Tuning an antibody Fv against a MIP18 family-like protein

The target is a MIP18 family-like domain-containing protein, or possibly one domain of it: MVTEEKIRAALKECYDPEIPVNIVDLGLIYDIRIDGDNVEVDMTLTAPGCPMHVPMSEDARQKIEAIDGVKSAKVNVVWDPPWSPERLSSDAKKALGFGA

The site is built mostly from proline-rich loops, with neighbouring helices adding largely hydrophobic side chains. The binder is an antibody Fv with this starting sequence: VH: QVQLVQSGAEVKKPGASVKVSCKASGYTSTIAVMNWMRQAPGQGLEWMGWIVSLYNYLTYADKFQGRVTFTLDTSISTAYMELSRLRSDDTAVYYCARFGLLLGALAYWGQGTLVTVSS VL: DVVMTQSPLSLPVTLGQPASISCRSSQSFLESDEPSSLHWYLQKPGQSPQLLIYLVSKRLSGVPDRFSGSGSGTDFTLKISRVEAEDVGVYYCMQASQGLYTFGQGTKLEIK

In silico complex, binder last:
């Protein structure tokens, strides 16, 4: 059965190339929508104008489609609300030296 | 703190090539993304392109297509820009620059490398 | 291709007086919810460029609050409320969109 927990686990294998933190712990995942075997994700980036949004979203899409029971995945790059450091997980804040 | 240290000035003849190095140091020295710019004497800044090693992704500005090559050597935290078939109008200061952590803007700049092309 | 046009290109200013620099993009930032990737740099004489303002209006930590940025669409402005001697140099706007980066021509600020 496709679950949000399984989707987040797959997305934790996707990394930002500049920041050694997975995209879930960076707070880049805004929404996960499951419709049967079809998954749609809204994700953002830490900054606009970054050339990485295409390869990062494609990596995320492929990792979700590899989950047993998923027939299709779509990853949308969204900008509202703007990303901010408050979205970092506790572990990500520690790893990056925030909130000490 | 992050520092970008570039190789020293170069004097080249037309038709030669130049390879400028940019070494990252400080607490975040792993290089996955590097931008390159240049500035001709008395002129403005010009973006040459960037390299992203993680996804094997390169963008060269159209003006430099076919003449510029960016490479990274992650084992020594060093990026390289090679410009071939040099012309006198390639005389410029060349800069490497990186995004600031979480800023989305080029916050860290190398000191610049003067390349002079003259016969 | 995006062209960034700055005005004025030369800006003599009396110490303590305000200064304003305009940057105009040939194309609007049209992605519906994407923030404008417009940044301002200062290149002091003999130095590398330094970031002042990112994403139109956000001051980098350590940049004095006399610097402010504003604008939307195609028109952007950097303001210095009271010019100091250390503000001398060339100011560049830079647009980063669609994975391509374009600088304005630069505005040379001088104390008259």
């Amino acid at each position: 059965m496709v679950t949000e927990e399984k989707i987040r686990a797959a997305l934790k294998e996707c990394y930002d190339p500049e920041i050694p933190v997975n995209i879930v712990d960076l707070g880049l995942i805004y929404d996960i929508r499951i419709d049967g075997d079809n998954v749609e994700v809204d994700m953002t980036l830490t900054a606009p104008g970054c050339p990485m949004h295409v390869p990062m979203s494609e990596d995320a899409r492929q990792k979700i489609e590899a989950i047993d029971g998923v027939k299709s995945a779509k990853v949308n790059v969204v900008w509202d609300p703007p990303w901010s450091p408050e979205r970092l997980s506790s572990d990500a804040k520690k790893a990056l030296g925030f909130g000490a | 703190q992050v520092q970008l240290v570039q190789s020293g000035a170069e004097v080249k003849k037309p038709g030669a090539s130049v390879k400028v190095s940019c070494k990252a140091s400080g607490y975040t020295s792993t290089i996955a993304v590097m931008n390159w710019m240049r500035q001709a004497p008395g002129q403005g800044l010009e973006w040459m392109g960037w390299i992203v090693s993680l996804y094997n992704y390169l963008t060269y500005a159209d003006k430099f297509q076919g003449r510029v090559t960016f490479t990274l050597d992650t084992s020594i935290s060093t990026a390289y820009m090679e410009l071939s078939r040099l012309r006198s109008d390639d005389t410029a200061v060349y800069y490497c620059a990186r995004f600031g952590l979480l800023l989305g803007a080029l916050a860290y700049w190398g000191q610049g490398t003067l390349v002079t092309v003259s016969s | 291709d995006v062209v960034m046009t700055q005005s004025p290109l030369s800006l003599p200013v009396t110490l303590g007086q305000p200064a304003s620099i305009s940057c105009r993009s040939s194309q609007s930032f049209l992605e519906s919810d994407e923030p404008s990737s417009l940044h301002w740099y200062l290149q002091k004489p003999g130095q590398s460029p330094q970031l002042l303002i990112y994403l139109v209006s956000k001051r980098l930590s350590g940049v004095p609050d006399r610097f402010s940025g504003s604008g939307s669409g195609t028109d952007f402005t950097l303001k210095i409320s009271r010019v100091e001697a250390e503000d001398v140099g060339v100011y560049y706007c830079m647009q980063a969109s669609q994975g391509l980066y374009t600088f304005g021509q630069g505005t040379k600020l001088e104390i008259k």

Binder residues carry H: for the heavy chain or L: for the light chain, and target residues have no prefix. Numbering is sequential along each chain, not by an antibody scheme. Structures are predicted and effects reflect the model's rating of the interface; nothing is measured.

At the start, CDR-H1 and CDR-H2 cover P17, E18 and the surface around M52. CDR-H3 forms a salt bridge from H:R98 to E18 and reaches I19 and W83, while the light chain meets P48, G49 and W79. Each trial mutates the incumbent, the best design so far, and is compared with it.

1. H:L101I changes a CDR-H3 leucine that rests against I19. The mutation is predicted to be neutral, and the incumbent stays. Isoleucine meets I19 too, which suggests that this hydrophobic contact cares little about where the side chain branches.

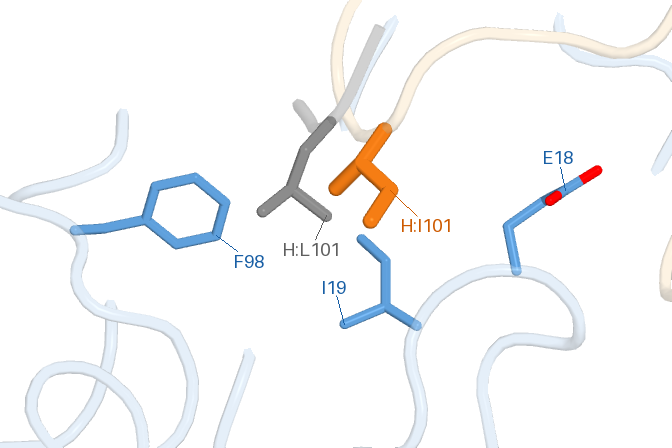
H:L101I near E18, I19 and F98, with the old side chain gray, the new one orange and target residues blue. Dashes in these pictures mark polar contacts in a single prediction; the text counts only contacts that most of the models share.

2. H:V52Y+H:Y57W+H:L103Y enlarges three side chains. In CDR-H2, H:V52 lies against M52 and H:Y57 grazes P51, while H:L103 in CDR-H3 just reaches A47. The variant ranks lower and is dropped. H:Y52 contacts P17 and M52, H:W57 covers M52, V54 and P55, and H:Y103 finds no lasting partner. Meanwhile H:L54 loses P17, H:Y55 loses M56, and L:S37 loses its hydrogen bond to the P48 backbone. The added bulk may displace neighbours, though no single mutation can be blamed.

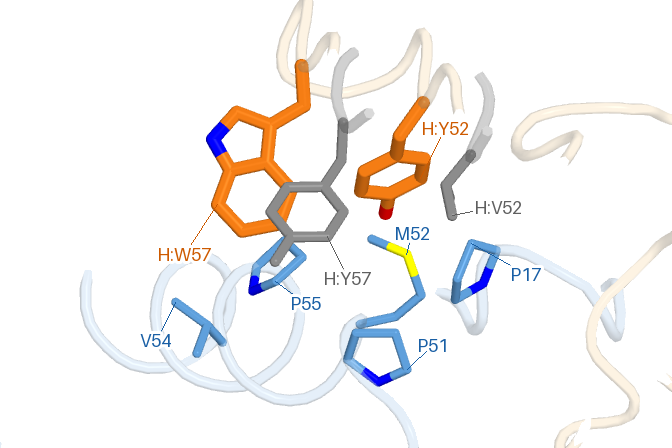
H:Y57W and H:V52Y with P17, P51, M52, V54 and P55.

3. H:V33G removes a CDR-H1 side chain that leans on E18. The variant scores about level with the incumbent and is not adopted. Glycine only brushes E18, so the valine's packing seems to contribute little in this background.

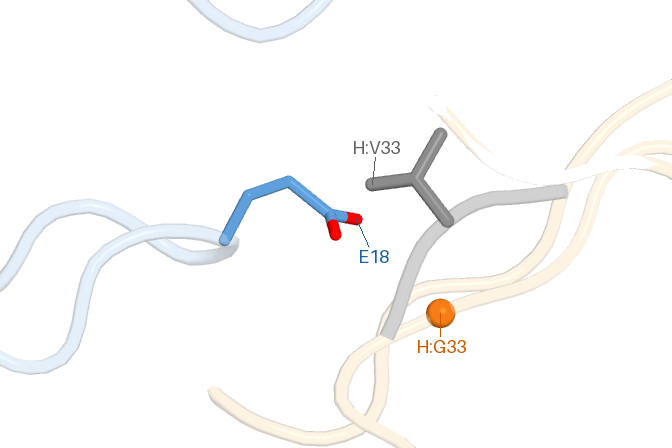
H:V33G beside E18.

4. H:A32G+H:F99Y+L:Y101F alters CDR-H1, CDR-H3 and CDR-L3. H:A32 sits on P17, H:F99 only skims E18, and L:Y101 lightly touches G49 and P51. The predicted effect is positive, and all three mutations enter the incumbent. H:Y99 packs against E18, C50 and P51 and hydrogen-bonds to the G49 backbone. H:G32 grazes P17 and E18, L:F101 keeps the faint contacts of its predecessor, and L:S37 gives up its bond to P48. The new hydroxyl on H:Y99 is a plausible source of the gain, since exposed loop backbone offers polar partners, but its share is not isolated.

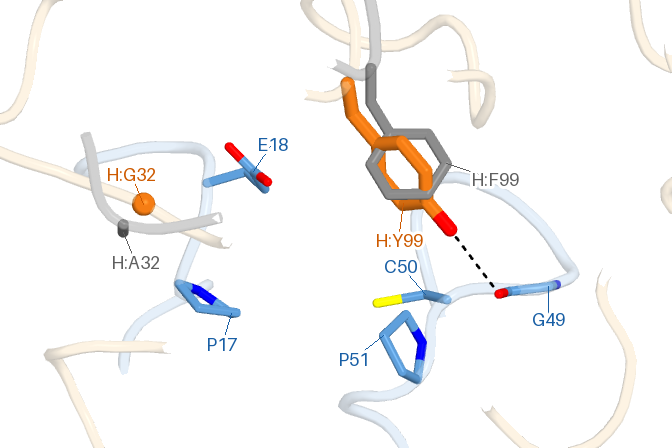
H:F99Y and H:A32G with P17, E18, G49, C50 and P51.

5. H:V33K+H:L102F changes two well-connected residues. H:V33 now contacts P17, E18 and M52, and its backbone hydrogen-bonds to E18. H:L102, in CDR-H3, lies among I19, T46, W83 and F98. The pair scores far below the incumbent and is discarded. The model cannot place this Fv reliably, so there are no new contacts to interpret. A long, charged lysine may fit poorly between P17 and M52 despite the nearby acid, but this trial alone cannot separate the mutations.

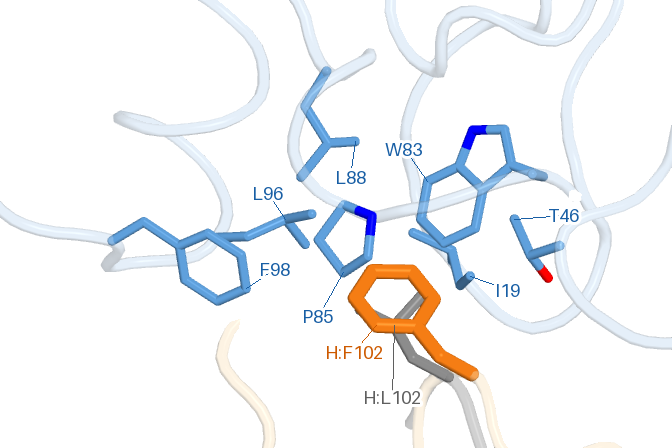
H:L102F with I19, T46, W83, P85, L88, L96 and F98.

6. H:V52Y+L:E34V+L:L55F involves both chains. H:V52 touches M52, and L:L55 in CDR-L2 touches P48. L:E34 in CDR-L1 lies against P48 and W79 and hydrogen-bonds to the G49 backbone. The variant is expected to be a much weaker binder, and the incumbent stands. No dependable binding geometry emerges. Crowding by the new rings and loss of glutamate's reach and polarity are both possible causes.

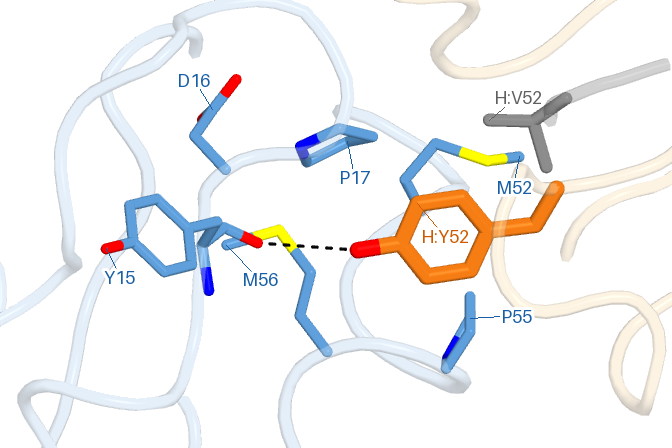
H:V52Y with Y15, D16, P17, M52, P55 and M56.

7. H:G100H adds a side chain at a CDR-H3 position that has no persistent target contact. It is predicted to be deleterious, so glycine stays. Histidine finds no steady partner either, but its surroundings shift. H:V33 trades packing on E18 for P51, H:L101 trades I19 for a backbone hydrogen bond to T46, H:L54 loses Y15, and L:S37 regains its bond to P48. Glycine probably allows a loop shape that histidine disturbs.

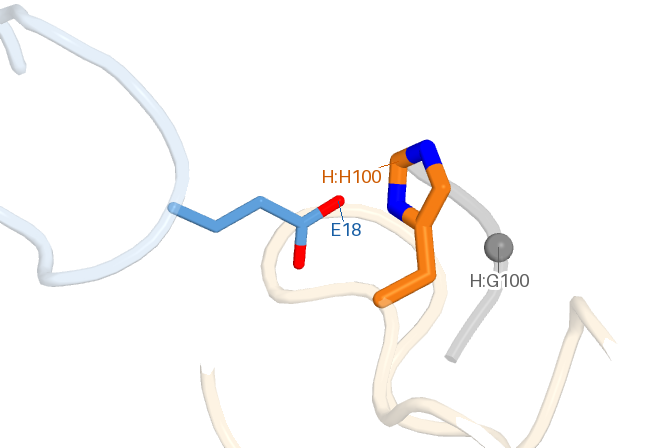
H:G100H near E18.

8. H:L102F+L:S36A replaces the leucine that contacts I19, T46, W83 and F98, along with a CDR-L1 serine that does not engage the target. The pair ranks higher and becomes the incumbent. H:F102 keeps I19, T46 and W83 and here meets P85 in place of F98, while L:A36 stays out of contact. The ring plausibly fills this hydrophobic patch better, although an indirect effect of alanine is possible. In hindsight, H:V33K is the likelier cause of the drop in trial 5.

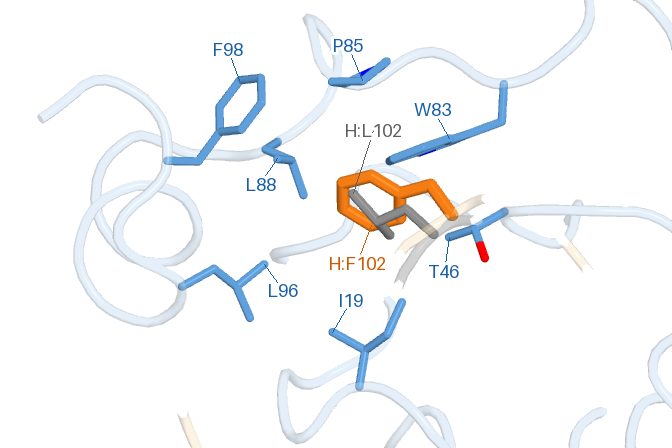
H:L102F among I19, T46, W83, P85, L88, L96 and F98.

9. H:F102V+L:F101M removes two aromatic rings. H:F102 is lodged against I19, T46, W83 and P85, and L:F101 now rests on P51. The predicted effect is strongly negative, and both phenylalanines are retained. The complex is too uncertain for contacts to be read. Valine may be too short for a patch that leucine and phenylalanine can span, but the methionine could also contribute.

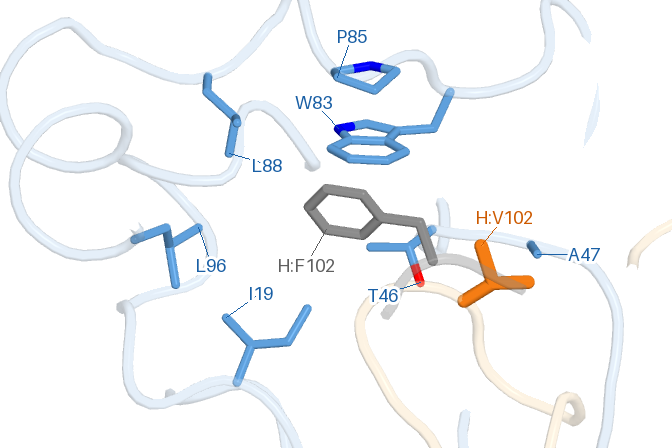
H:F102V with I19, T46, A47, W83, P85, L88 and L96.

10. H:Y57K puts a flexible, charged side chain in place of a CDR-H2 tyrosine that by now contacts M52 and P55. It scores above the incumbent and is carried forward. Lysine keeps only M52, and elsewhere H:F102 gains L88. No new salt bridge appears, and the contacts do not clearly explain the gain. A slimmer side chain may let the Fv settle better, which would also fit the result with tryptophan in trial 2.

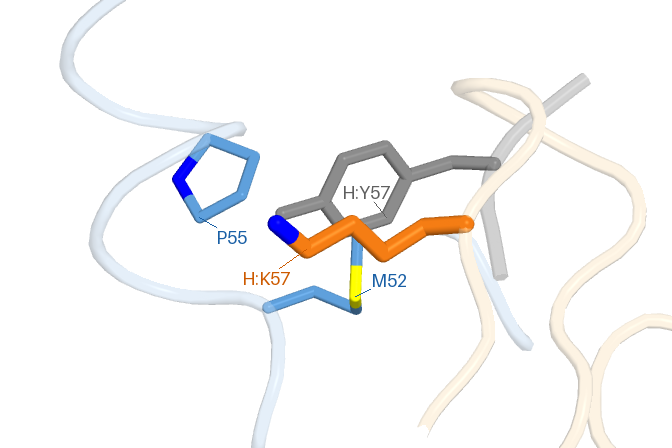
H:Y57K with M52 and P55.

11. L:P35V replaces a CDR-L1 proline nestled against P48 and W79. The variant ranks lower and is set aside. Valine makes only glancing contact with P48. In addition, L:E34 loses P48, H:K57 loses M52 and H:F102 loses L88. Proline likely serves twice here, offering a ring that suits the target's proline and tryptophan while holding its own loop in shape.

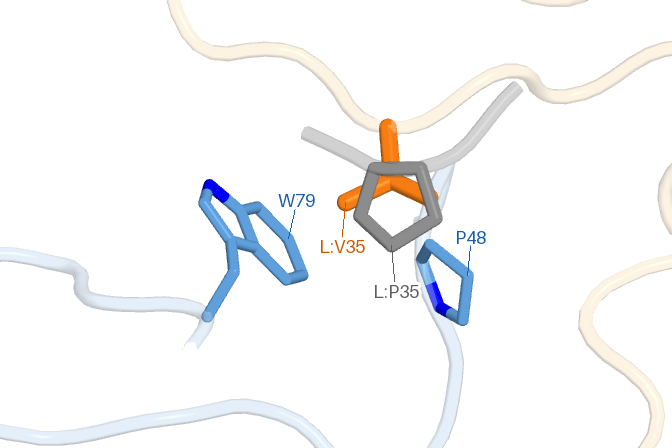
L:P35V with P48 and W79.

12. H:V52I+H:G100H lengthens the valine on M52 and again replaces the CDR-H3 glycine, which still has no regular partner. The predicted effect is negative, and the incumbent is unchanged. H:I52 reaches P17, P51 and M52, and H:H100 brushes E18. H:V33 and H:Y99 gain packing, but H:W50 and H:K57 lose M52, and the salt bridge from H:R98 to E18 breaks. The extra packing apparently does not repay these losses. Because histidine alone is unfavorable in trial 7, the effect of isoleucine remains uncertain.

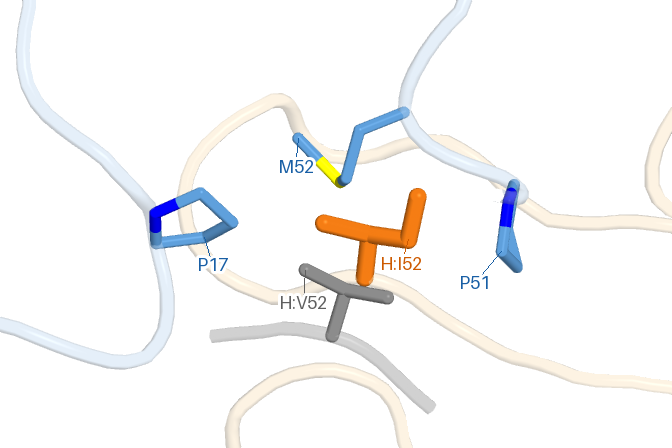
H:V52I with P17, P51 and M52.

13. H:T30N exchanges one small polar residue for another at a CDR-H1 position without a stable target contact. The ranking is essentially unchanged, and threonine stays. Asparagine also makes no lasting contact, as expected of a peripheral position. The hydrogen bond from H:Y99 to the G49 backbone reappears without evident benefit, a warning against reading too much into one modelled bond.

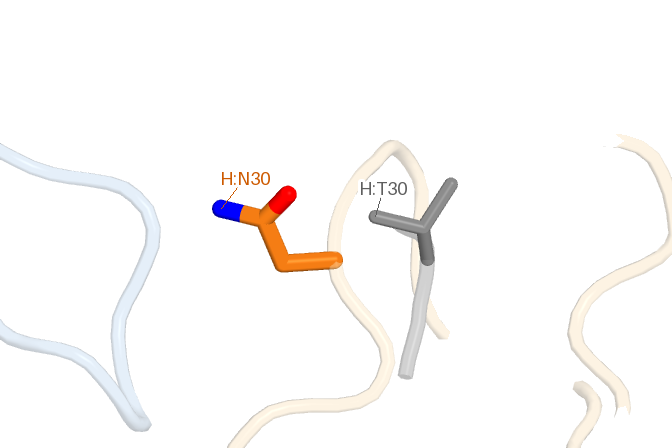
H:T30N, with no target residue close enough to draw.

14. H:V52H places a polar ring where valine packs against M52. It is predicted to be strongly deleterious and is rejected. Histidine contacts P17 and M52 and even hydrogen-bonds to the P17 backbone, while H:F102 loses L88. These changes do not account for so large a drop. Space may be limiting, since every variant with a larger residue here ranks lower, and burying a polar ring could add a further cost.

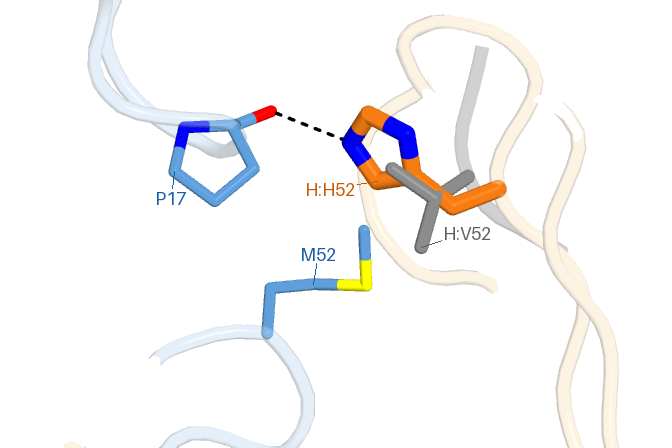
H:V52H with P17 and M52.

15. H:G32A+H:L54G restores the original alanine where glycine skims P17 and E18, and removes a CDR-H2 leucine that covers Y15 and P17. The variant scores far below the incumbent and is not kept. H:A32 presses on P17 and E18, but H:G54 no longer engages the target, and H:K57 loses M52. Losing the leucine's hydrophobic contact is the likelier cause, although the alanine also undoes part of trial 4.

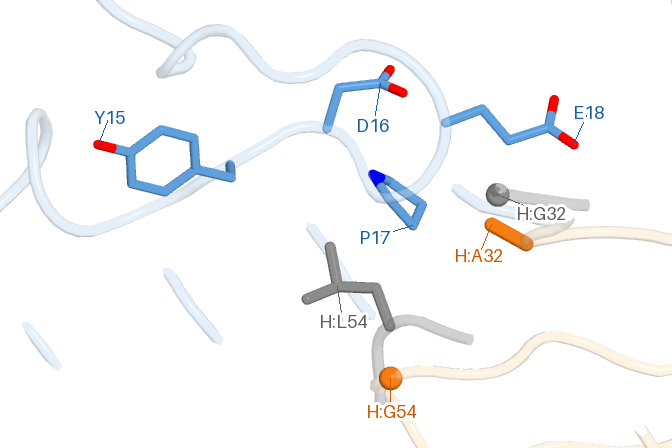
H:L54G and H:G32A with Y15, D16, P17 and E18.

16. H:G32Y+L:E34V enlarges the same glycine beside P17 and E18 and replaces the glutamate that contacts P48, W79 and the G49 backbone. This variant is expected to be a weaker binder, so the incumbent remains. H:Y32 lies against P17, E18 and P20, whereas L:V34 keeps only a marginal touch on W79. The lost light-chain packing and hydrogen bond may outweigh anything tyrosine adds. That reading fits trial 6, but L:E34V is never tested alone.

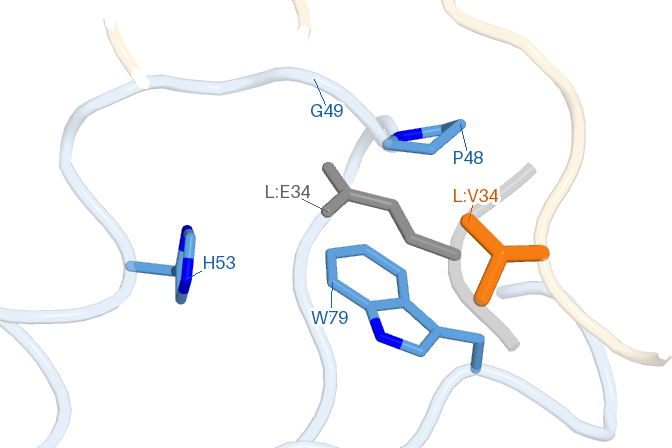
L:E34V with P48, G49, H53 and W79.

The best design is the incumbent from trial 10, which carries H:A32G+H:Y57K+H:F99Y+H:L102F+L:S36A+L:Y101F. It ranks far above the start, and its predicted interface is moderately confident.

Final sequence: VH: QVQLVQSGAEVKKPGASVKVSCKASGYTSTIGVMNWMRQAPGQGLEWMGWIVSLYNKLTYADKFQGRVTFTLDTSISTAYMELSRLRSDDTAVYYCARYGLFLGALAYWGQGTLVTVSS VL: DVVMTQSPLSLPVTLGQPASISCRSSQSFLESDEPASLHWYLQKPGQSPQLLIYLVSKRLSGVPDRFSGSGSGTDFTLKISRVEAEDVGVYYCMQASQGLFTFGQGTKLEIK

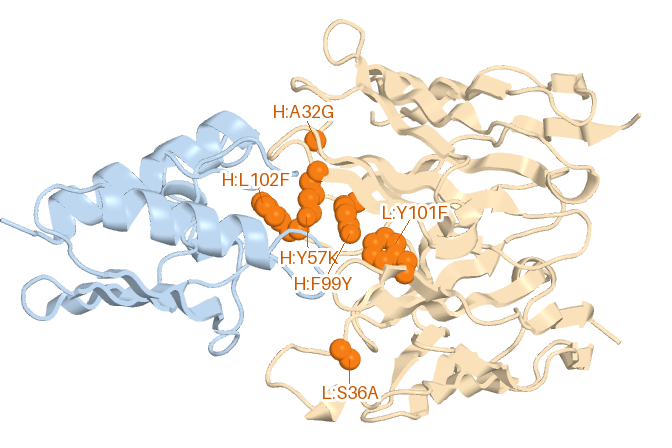
The final complex, with the target pale blue, the binder pale orange and side chains that differ from the start as orange spheres.

For this target, the predictions favor well-fitted hydrophobic packing supported by polar anchors. In CDR-H3, they favor a large hydrophobic residue such as H:F102, which in the final model contacts I19, T46, W83, P85, L88, L96 and F98. Leucine or isoleucine serves at H:101, and H:R98 supplies a positive charge for E18, though it is never mutated. In CDR-H2, they favor compact H:V52 on M52, hydrophobic H:L54 on Y15 and P17, and lysine over tyrosine at H:57. The untested aromatics H:W50 and H:Y55 complete the surface around M52. On the light chain, they favor rigid H:V33-independent packing by L:P35 on P48 and W79, and probably the long, polar L:E34 beside it. H:G32, H:Y99 and L:F101 are supported only as a group, and H:F102 only together with L:A36.

The predictions disfavor histidine at H:52 or H:100 and valine at L:35. Combined mutations also argue, less directly, against lysine at H:33, tyrosine at H:52, and shorter side chains at H:54, H:102 or L:34. Above all, they disfavor bulk that gains local contacts while dislodging those its neighbours already make.